User: How does a nanobody grip a site where a strand, with backbone groups to satisfy, lies beside helices that mix greasy and charged side chains? The target is a bacterial type II toxin of the RelE/ParE family.

Target: MYRIKILPQAQKDLDRLQGKIFNAAKDEIVRLANNPRPYGALKLTNEDGYRVRIGSYRLLYRIDDKAKEVFIYRLKHRKEAYR

Starting nanobody: QVQLVESGGGLVQAGGSLRLSCAASGRTSSIDIMGWYRQAPGKQRELVAAIAPRDFPVYGDFVKGRFTISRGNAKNTVYLQMNSLSVEDTAVYYCAAEEDTGVIVVNLPEENVDYWGQGTQVTVSS

Structure prediction before any mutation:
Amino acid sequence: MYRIKILPQAQKDLDRLQGKIFNAAKDEIVRLANNPRPYGALKLTNEDGYRVRIGSYRLLYRIDDKAKEVFIYRLKHRKEAYR
Amino acid sequence: QVQLVESGGGLVQAGGSLRLSCAASGRTSSIDIMGWYRQAPGKQRELVAAIAPRDFPVYGDFVKGRFTISRGNAKNTVYLQMNSLSVEDTAVYYCAAEEDTGVIVVNLPEENVDYWGQGTQVTVSS
Repeated sequence: MYRIKILPQAQKDLDRLQGKIFNAAKDEIVRLANNPRPYGALKLTNEDGYRVRIGSYRLLYRIDDKAKEVFIYRLKHRKEAYR
Repeated sequence: QVQLVESGGGLVQAGGSLRLSCAASGRTSSIDIMGWYRQAPGKQRELVAAIAPRDFPVYGDFVKGRFTISRGNAKNTVYLQMNSLSVEDTAVYYCAAEEDTGVIVVNLPEENVDYWGQGTQVTVSS
């Protein structure tokens, strides 16, 4: 089981969500503890990290397999994820 | 130093419900995530539920929606509402807590638990 850590900016990103999308984000984050590379996870090319889809949002995270840790660093709307 | 005290255990018939409480005392300002583990005789201790500060709950796979963890008004107390109990839920239930690590965490692996309660027995009869 991986330890899940939420970095400060990702916490701010989560604070802006409510209702159904917030609950979906929580569910996906918890799922990463059991499998940090689920079906649909994409390794990013322009930064060190992975991306999974949560509705219109993208959850951005890093994996440290040696320490068994996942660092959630952003939760961005898909229109912001073109970079 | 932090002390965890469980209450609410006991004997209940299958299909019934119990509500466990855990109160933290001492230097509780350093406690961030709290939860529940359980251990049946001859079995490994296993996660039941944990809850991070923003009411971010996680559950063990066996819970299957039957249990709900919640936090009291003062962040020093957590509750475990257990519904639809079966004989397989018979175990000692332990309150668990981790000290603040400076980073928000949302799950509580057993090896990261800093404080354990003494345990409260839950017995489910058929």

Reply: The starting binder lays CDR3 along the target strand from Arg3 to Ile6 and sets CDR2 against the helices. Every structure and binding outcome here is predicted, not measured. Numbering runs sequentially along each chain and follows no antibody scheme.

User: Binder Phe56 rests on target Lys26, Ile29 and Val30, Ile104 pairs backbones with target Ile6, and Asn107 hydrogen bonds to the target backbone at Tyr2 and Ile4. If we make Phe56 to Trp, Ile104 to Asp and Asn107 to Trp, do we lose affinity?

Reply: Yes, predicted affinity falls, and no reliable pose emerges. Extra bulk or a charge at a greasy contact could be responsible, but the substitutions cannot be separated. The start remains the current lead.

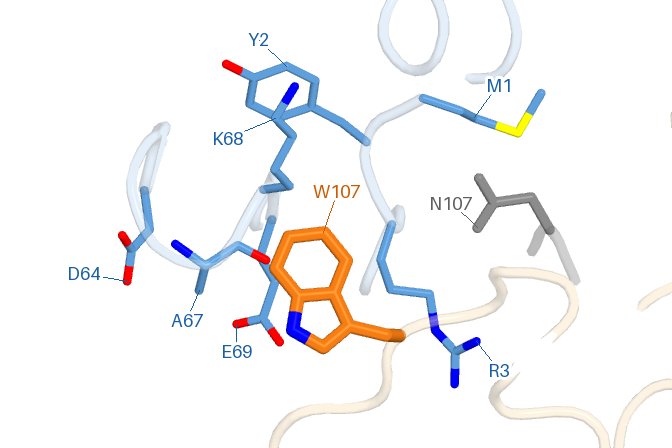
Asn107 to Trp, overlaid on the earlier pose near target Met1, Tyr2 and Arg3, with the old side chain gray, the new one orange and target residues blue. In every panel, a dashed line is a polar contact in that particular model; the description keeps to bonds found in a majority of the models.

User: Binder Ile33, in CDR1, has no steady target contact. Does binding get worse or better with Ile33 to Asn?

Reply: Better, the prediction says, and this candidate becomes the current lead. Asn33 has no steady contact either, and binder Val106 and Asn107 lose some of theirs, so the contacts leave the gain unexplained.

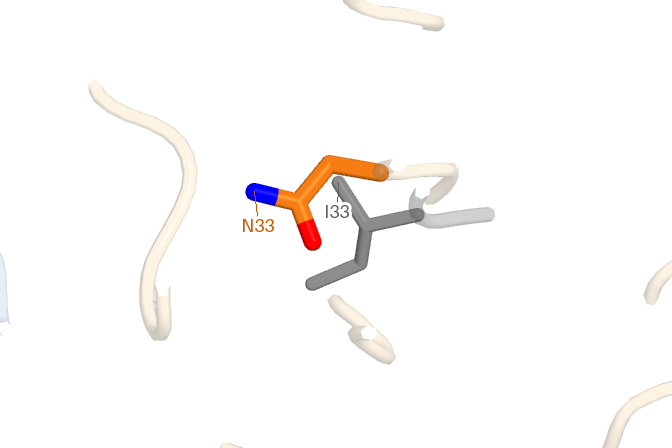
Ile33 to Asn, with no target residue close enough to draw.

User: Binder Val106 pairs backbones with target Ile4 and leans against it. Before I order Val106 to Ile, does it hurt binding?

Reply: Yes, predicted binding suffers, so Val stays. Ile makes the same contacts, which offers no clear reason.

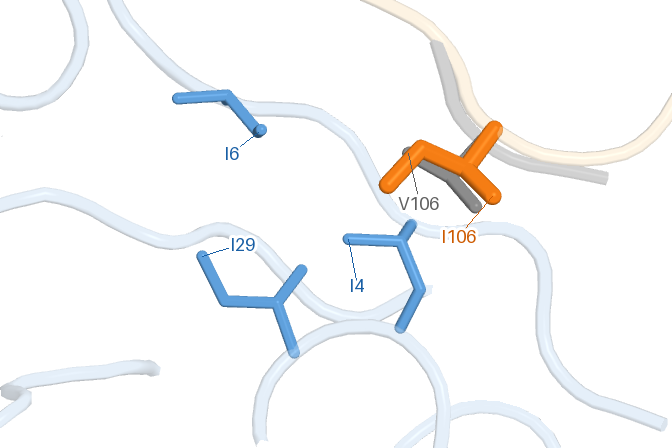
Val106 to Ile beside target Ile4, Ile6 and Ile29.

User: Binder Asn112, in CDR3, lies against target Arg3. Is the Asn112 to Asp candidate going to bind worse?

Reply: Yes, far worse in the prediction, and it is dropped. Asp forms a salt bridge with target Arg3, and binder Val106 and Asn107 regain contacts. These apparently favorable changes do not explain the loss.

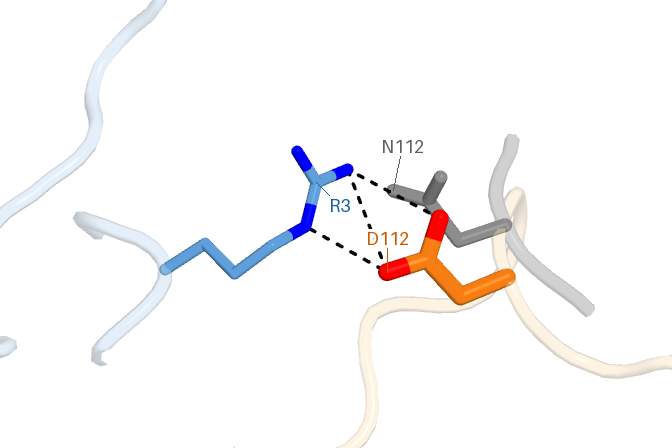
Asn112 to Asp beside target Arg3.

User: Binder Phe56 now touches target Ile6, Leu14, Lys26 and Ile29, Val103 meets target Pro8, and Ile104 meets target Ile6 and Gln11. Is the binder worse than the current lead after Phe56 to Asp, Val103 to Asp and Ile104 to Val?

Reply: Yes, it is predicted to bind far worse, with no dependable pose, so none is kept. Carboxylates are costly to strip of water and probably suit these greasy contacts poorly, though no single substitution can be blamed.

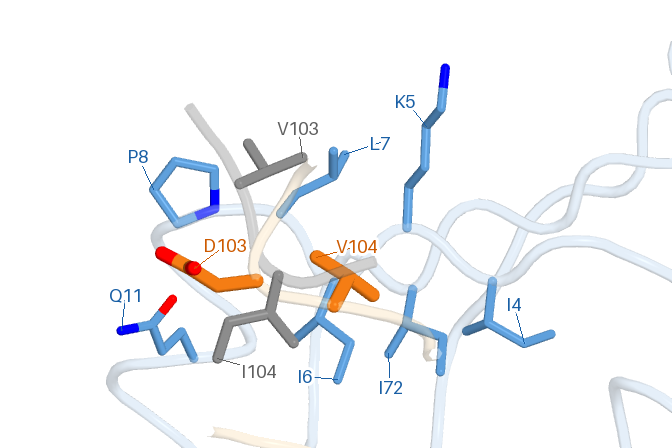
Ile104 to Val and Val103 to Asp, overlaid on the earlier pose near target Ile6, Pro8 and Gln11.

User: Binder Asp100, in CDR3, makes no lasting target contact. Does Asp100 to Ser weaken or strengthen the grip?

Reply: It strengthens the predicted grip and joins the current lead. Ser also lacks a steady partner, so any effect may be indirect, perhaps through loop shape or charge.

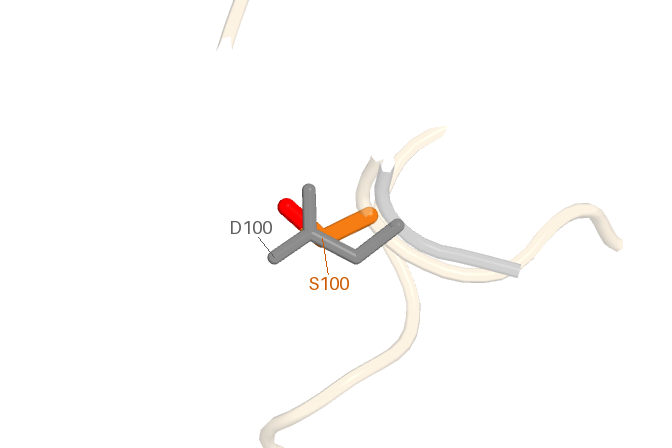
Asp100 to Ser, with no target residue within drawing range.

User: Binder Val106 pairs with target Ile4, Asn107 touches target Met1 and the Tyr2 backbone, and Pro109 rests on target Arg3. If we make Val106 to Ile, Asn107 to Gly and Pro109 to His, do we lose affinity?

Reply: No, we gain predicted affinity, and all three enter the current lead. Ile106 keeps its pairing and reaches target Ile6, while Gly107 only grazes target Arg3. His109 lies on that arginine and hydrogen bonds to the backbone of target Met1, which binder framework Leu47 now touches. Since Ile106 alone fares worse, the gain seems to depend on the neighboring substitutions, perhaps through a resettled loop.

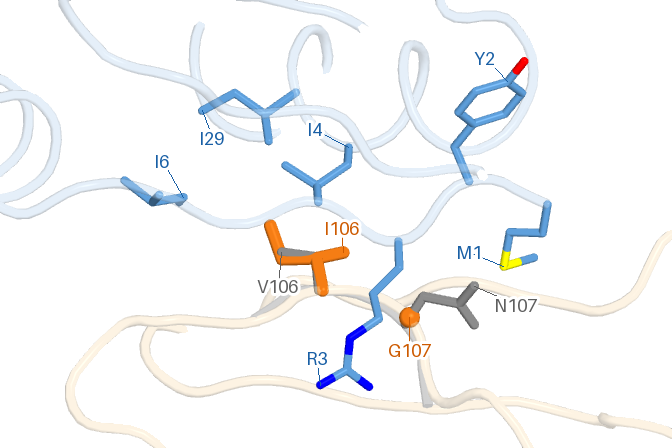
Val106 to Ile and Asn107 to Gly near target Met1, Arg3, Ile4 and Ile6.

User: Binder Arg54, in CDR2, has a salt bridge with target Asp15 and a backbone hydrogen bond to target Lys26. Does binding get worse or better with Arg54 to His?

Reply: Worse, by prediction, so Arg stays. The backbone bond survives but the salt bridge goes, probably because His is shorter and mostly uncharged.

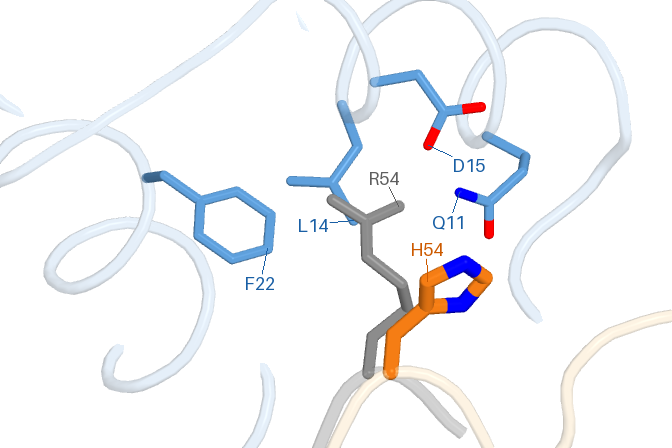
Arg54 to His near target Leu14, Asp15 and Phe22.

User: Binder Val105 sits against target Arg3. Before I order Val105 to Trp, does it hurt binding?

Reply: Yes, modelled binding suffers, and Val stays. Trp spreads over target Arg3, Ile4, Lys5 and Glu69, so wider contact is not enough. The large ring may fit awkwardly beside the paired strands.

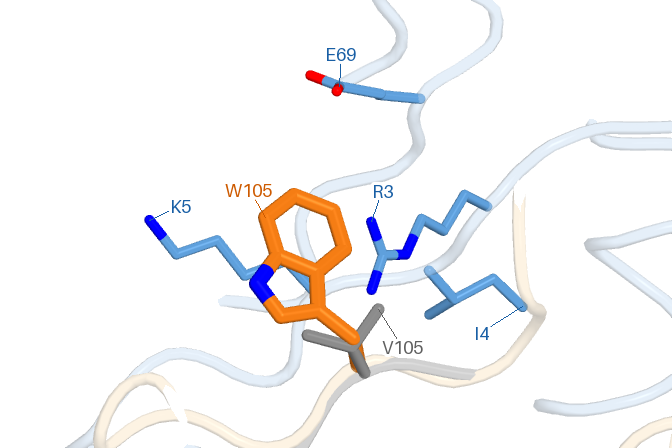
Val105 to Trp beside target Arg3, Ile4, Lys5 and Glu69.

User: Binder Glu98, in CDR3, forms a salt bridge with target Arg3. Is the Glu98 to Gln candidate going to bind worse?

Reply: Yes, far worse by prediction, so Glu stays. Gln finds no steady partner, binder Asn112 no longer rests on target Arg3, and binder Arg54 loses its bond to target Lys26. Gln is nearly the size of Glu, which points to the charge as what matters.

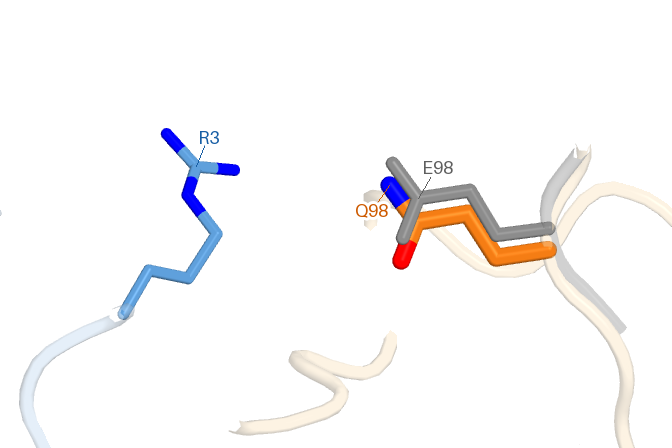
Glu98 to Gln beside target Arg3.

User: Binder Val103 touches target Pro8, Val105 touches target Arg3, and His109 contacts target Met1 and Arg3. Is the binder worse than the current lead after Val103 to Phe, Val105 to Met and His109 to Tyr?

Reply: Yes, it is expected to bind worse, and the set is dropped. Phe and Met both add target Lys5, and Tyr bonds to the target backbone at Met1, Arg3 and Lys68, but binder Asn112 stops resting on Arg3. Crowding is possible, with no one substitution singled out.

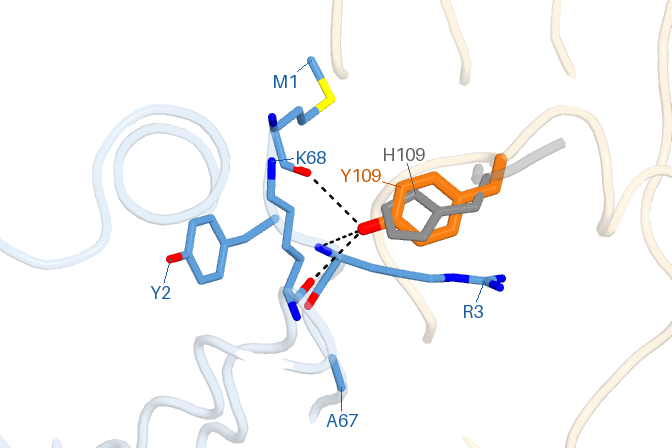
His109 to Tyr near target Met1, Arg3 and Lys68.

User: Binder Asp55, in CDR2, makes a backbone hydrogen bond to target Lys26. Does Asp55 to Trp weaken or strengthen the grip?

Reply: It weakens the computed grip, so Asp stays. Trp settles on target Ile6, Leu14, Lys26 and Ile29, while binder Phe56 loses target Ile29 and Val30 and binder Arg54 loses its salt bridge. The new ring seems to compete for a patch that Phe56 already fills.

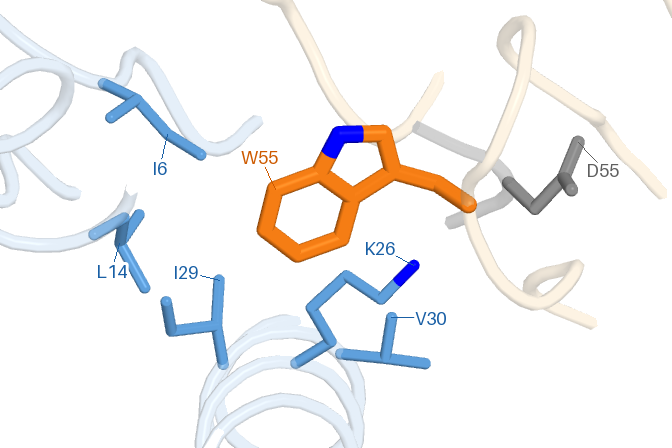
Asp55 to Trp among target Ile6, Leu14, Lys26, Ile29 and Val30.

User: Binder Ile104 pairs backbones with target Ile6 and touches both it and target Gln11. If we make Ile104 to Val alone, do we lose affinity?

Reply: Yes, predicted affinity falls, and Ile stays. Val keeps the contacts with target Ile6 but misses Gln11, suggesting that the extra carbon provides useful reach.

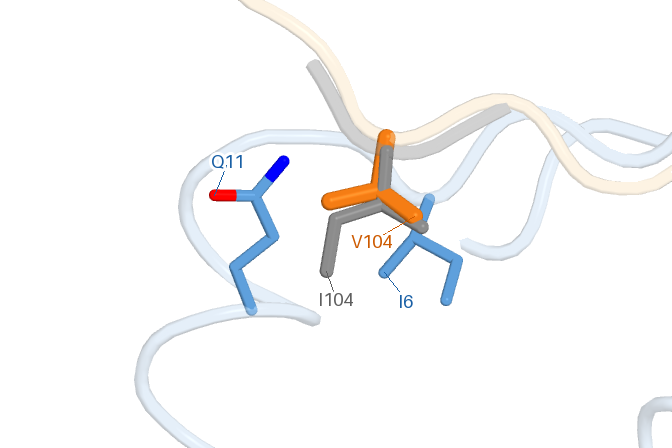
Ile104 to Val beside target Ile6 and Gln11.

User: Binder Arg54 and Glu98 bridge to target Asp15 and Arg3 respectively, and binder Tyr59 skims target Met1 and Asn34. Does binding get worse or better with Arg54 to Glu, Tyr59 to Trp and Glu98 to Asp?

Reply: Far worse, the prediction says, with no trustworthy pose, so the current lead stands. Glu54 may repel target Asp15, and Asp98 may fall short of target Arg3, but neither effect is isolated.

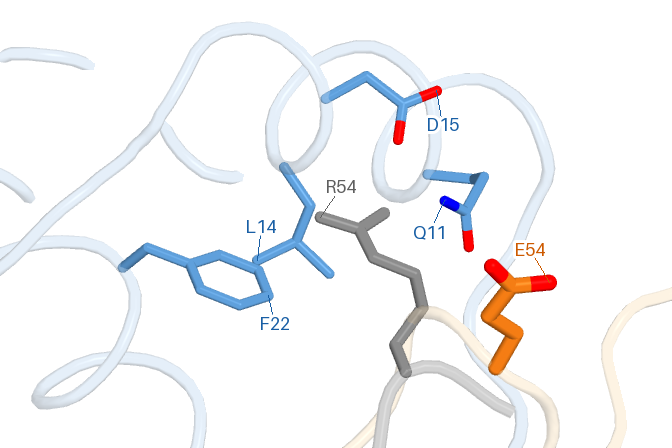
Arg54 to Glu, overlaid on the earlier pose near target Asp15 and Phe22.

User: Binder Glu98 and Val105 both engage target Arg3, and Val103 touches target Pro8. Before I order Glu98 to Lys, Val103 to Tyr and Val105 to Glu, does the set hurt binding?

Reply: Yes, predicted binding suffers, and none is kept. Lys98 has no stable contact, Tyr103 covers target Lys5, Leu7 and Pro8, and Glu105 touches target Lys5. Contacts with target Met1 are lost. Binder Glu111 takes over the bridge to target Arg3, which may cushion the loss of Glu98.

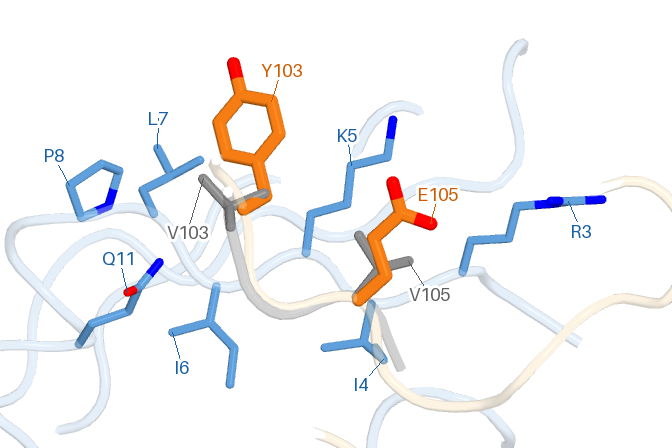
Val103 to Tyr and Val105 to Glu near target Arg3, Lys5, Leu7 and Pro8.

User: Binder Asn112 now hydrogen bonds to target Arg3 as well as lying against it. In this setting, is Asn112 to Asp going to bind worse?

Reply: Yes, worse in the model, so Asn stays. Binder Asp112 and Glu111 both bridge to target Arg3, while binder Glu98 loses its bridge. The acids may compete, but the earlier Asp112 candidate fares badly without that loss, so the cause remains uncertain.

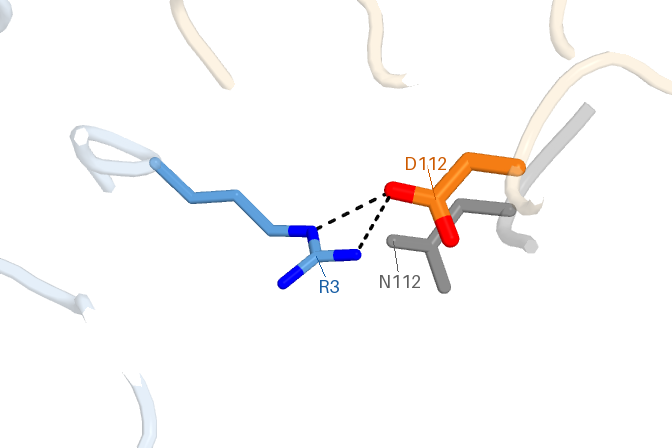
Asn112 to Asp next to target Arg3.

User: Binder Val103 touches target Pro8, Val105 touches target Arg3, and Ile106 touches target Ile4 and Ile6. Is the binder worse than the current lead after Val103 to Ile, Val105 to Ala and Ile106 to Leu?

Reply: Yes, it is predicted to bind far worse and is set aside. Ile103 shifts to target Lys5, Ala105 only brushes the strand, and Leu106 keeps its contacts and adds target Val30. Binder Leu47 loses target Met1, and binder His109 and Asn112 lose their hydrogen bonds. Together, these modest shape changes may unseat the loop.

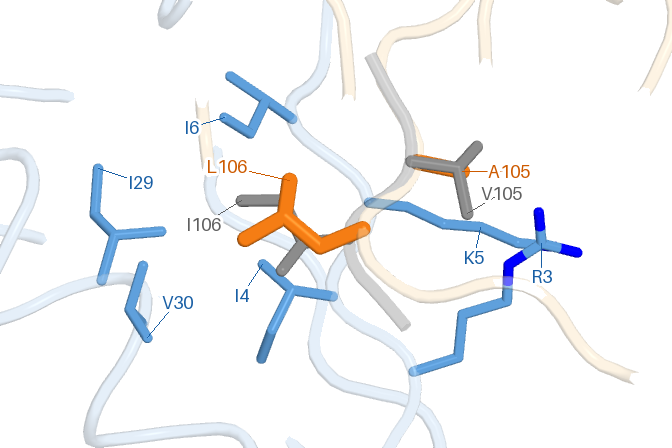
Ile106 to Leu and Val105 to Ala near target Arg3, Ile4, Ile6 and Val30.

User: Binder Pro57, in CDR2, only grazes target Val30. Does Pro57 to Trp weaken or strengthen the grip?

Reply: Neither, the predicted grip is essentially unchanged, and Pro stays. Trp also just skims target Val30, so this side chain probably contributes little to the interface.

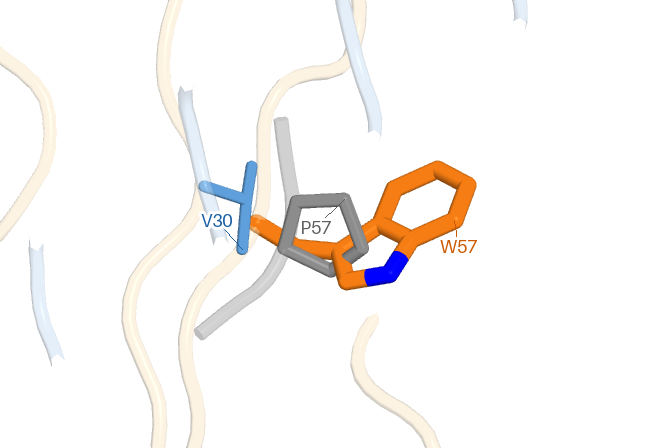
Pro57 to Trp near target Val30.

User: Which design comes out best overall?

Reply: The one carrying Ile33 to Asn, Asp100 to Ser, Val106 to Ile, Asn107 to Gly and Pro109 to His. It is predicted to bind far better than the start, with moderate confidence in its interface.

Final nanobody: QVQLVESGGGLVQAGGSLRLSCAASGRTSSIDNMGWYRQAPGKQRELVAAIAPRDFPVYGDFVKGRFTISRGNAKNTVYLQMNSLSVEDTAVYYCAAEESTGVIVIGLHEENVDYWGQGTQVTVSS

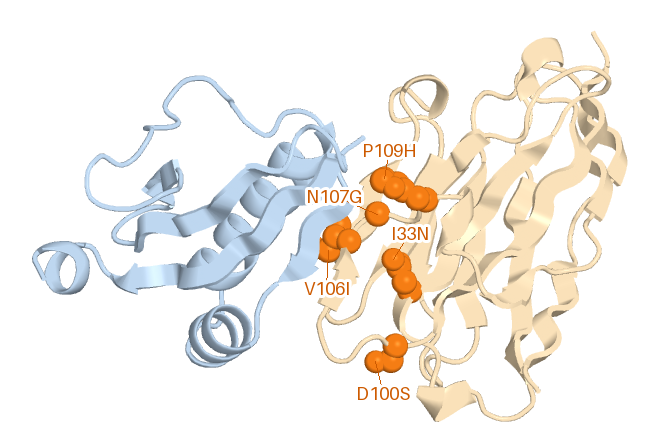
The whole final complex, with the target pale blue, the binder pale orange and side chains that differ from the start as orange spheres.

User: What does this target want from a binder?

Reply: The predictions favor a CDR3 that pairs backbones with target Ile6 and Ile4 through binder Ile104 and Ile106, with compact valines at 103 and 105. Ile106 is favored in company with Gly107 and His109. Around target Arg3, they favor an acid at binder 98 and neutral Asn at 112. On the helices, they favor binder Phe56 on the greasy patch at target Ile29 and Val30, and the long, positive binder Arg54 facing target Asp15.

They disfavor removing either salt bridge, Asp at binder 112, shortening binder Ile104, and Trp at binder 55 or 105. Combinations that put acids on the greasy contacts also fare poorly. Added contacts alone are a weak guide, and positions with no steady contact, such as binder 33 and 100, can still improve predicted binding.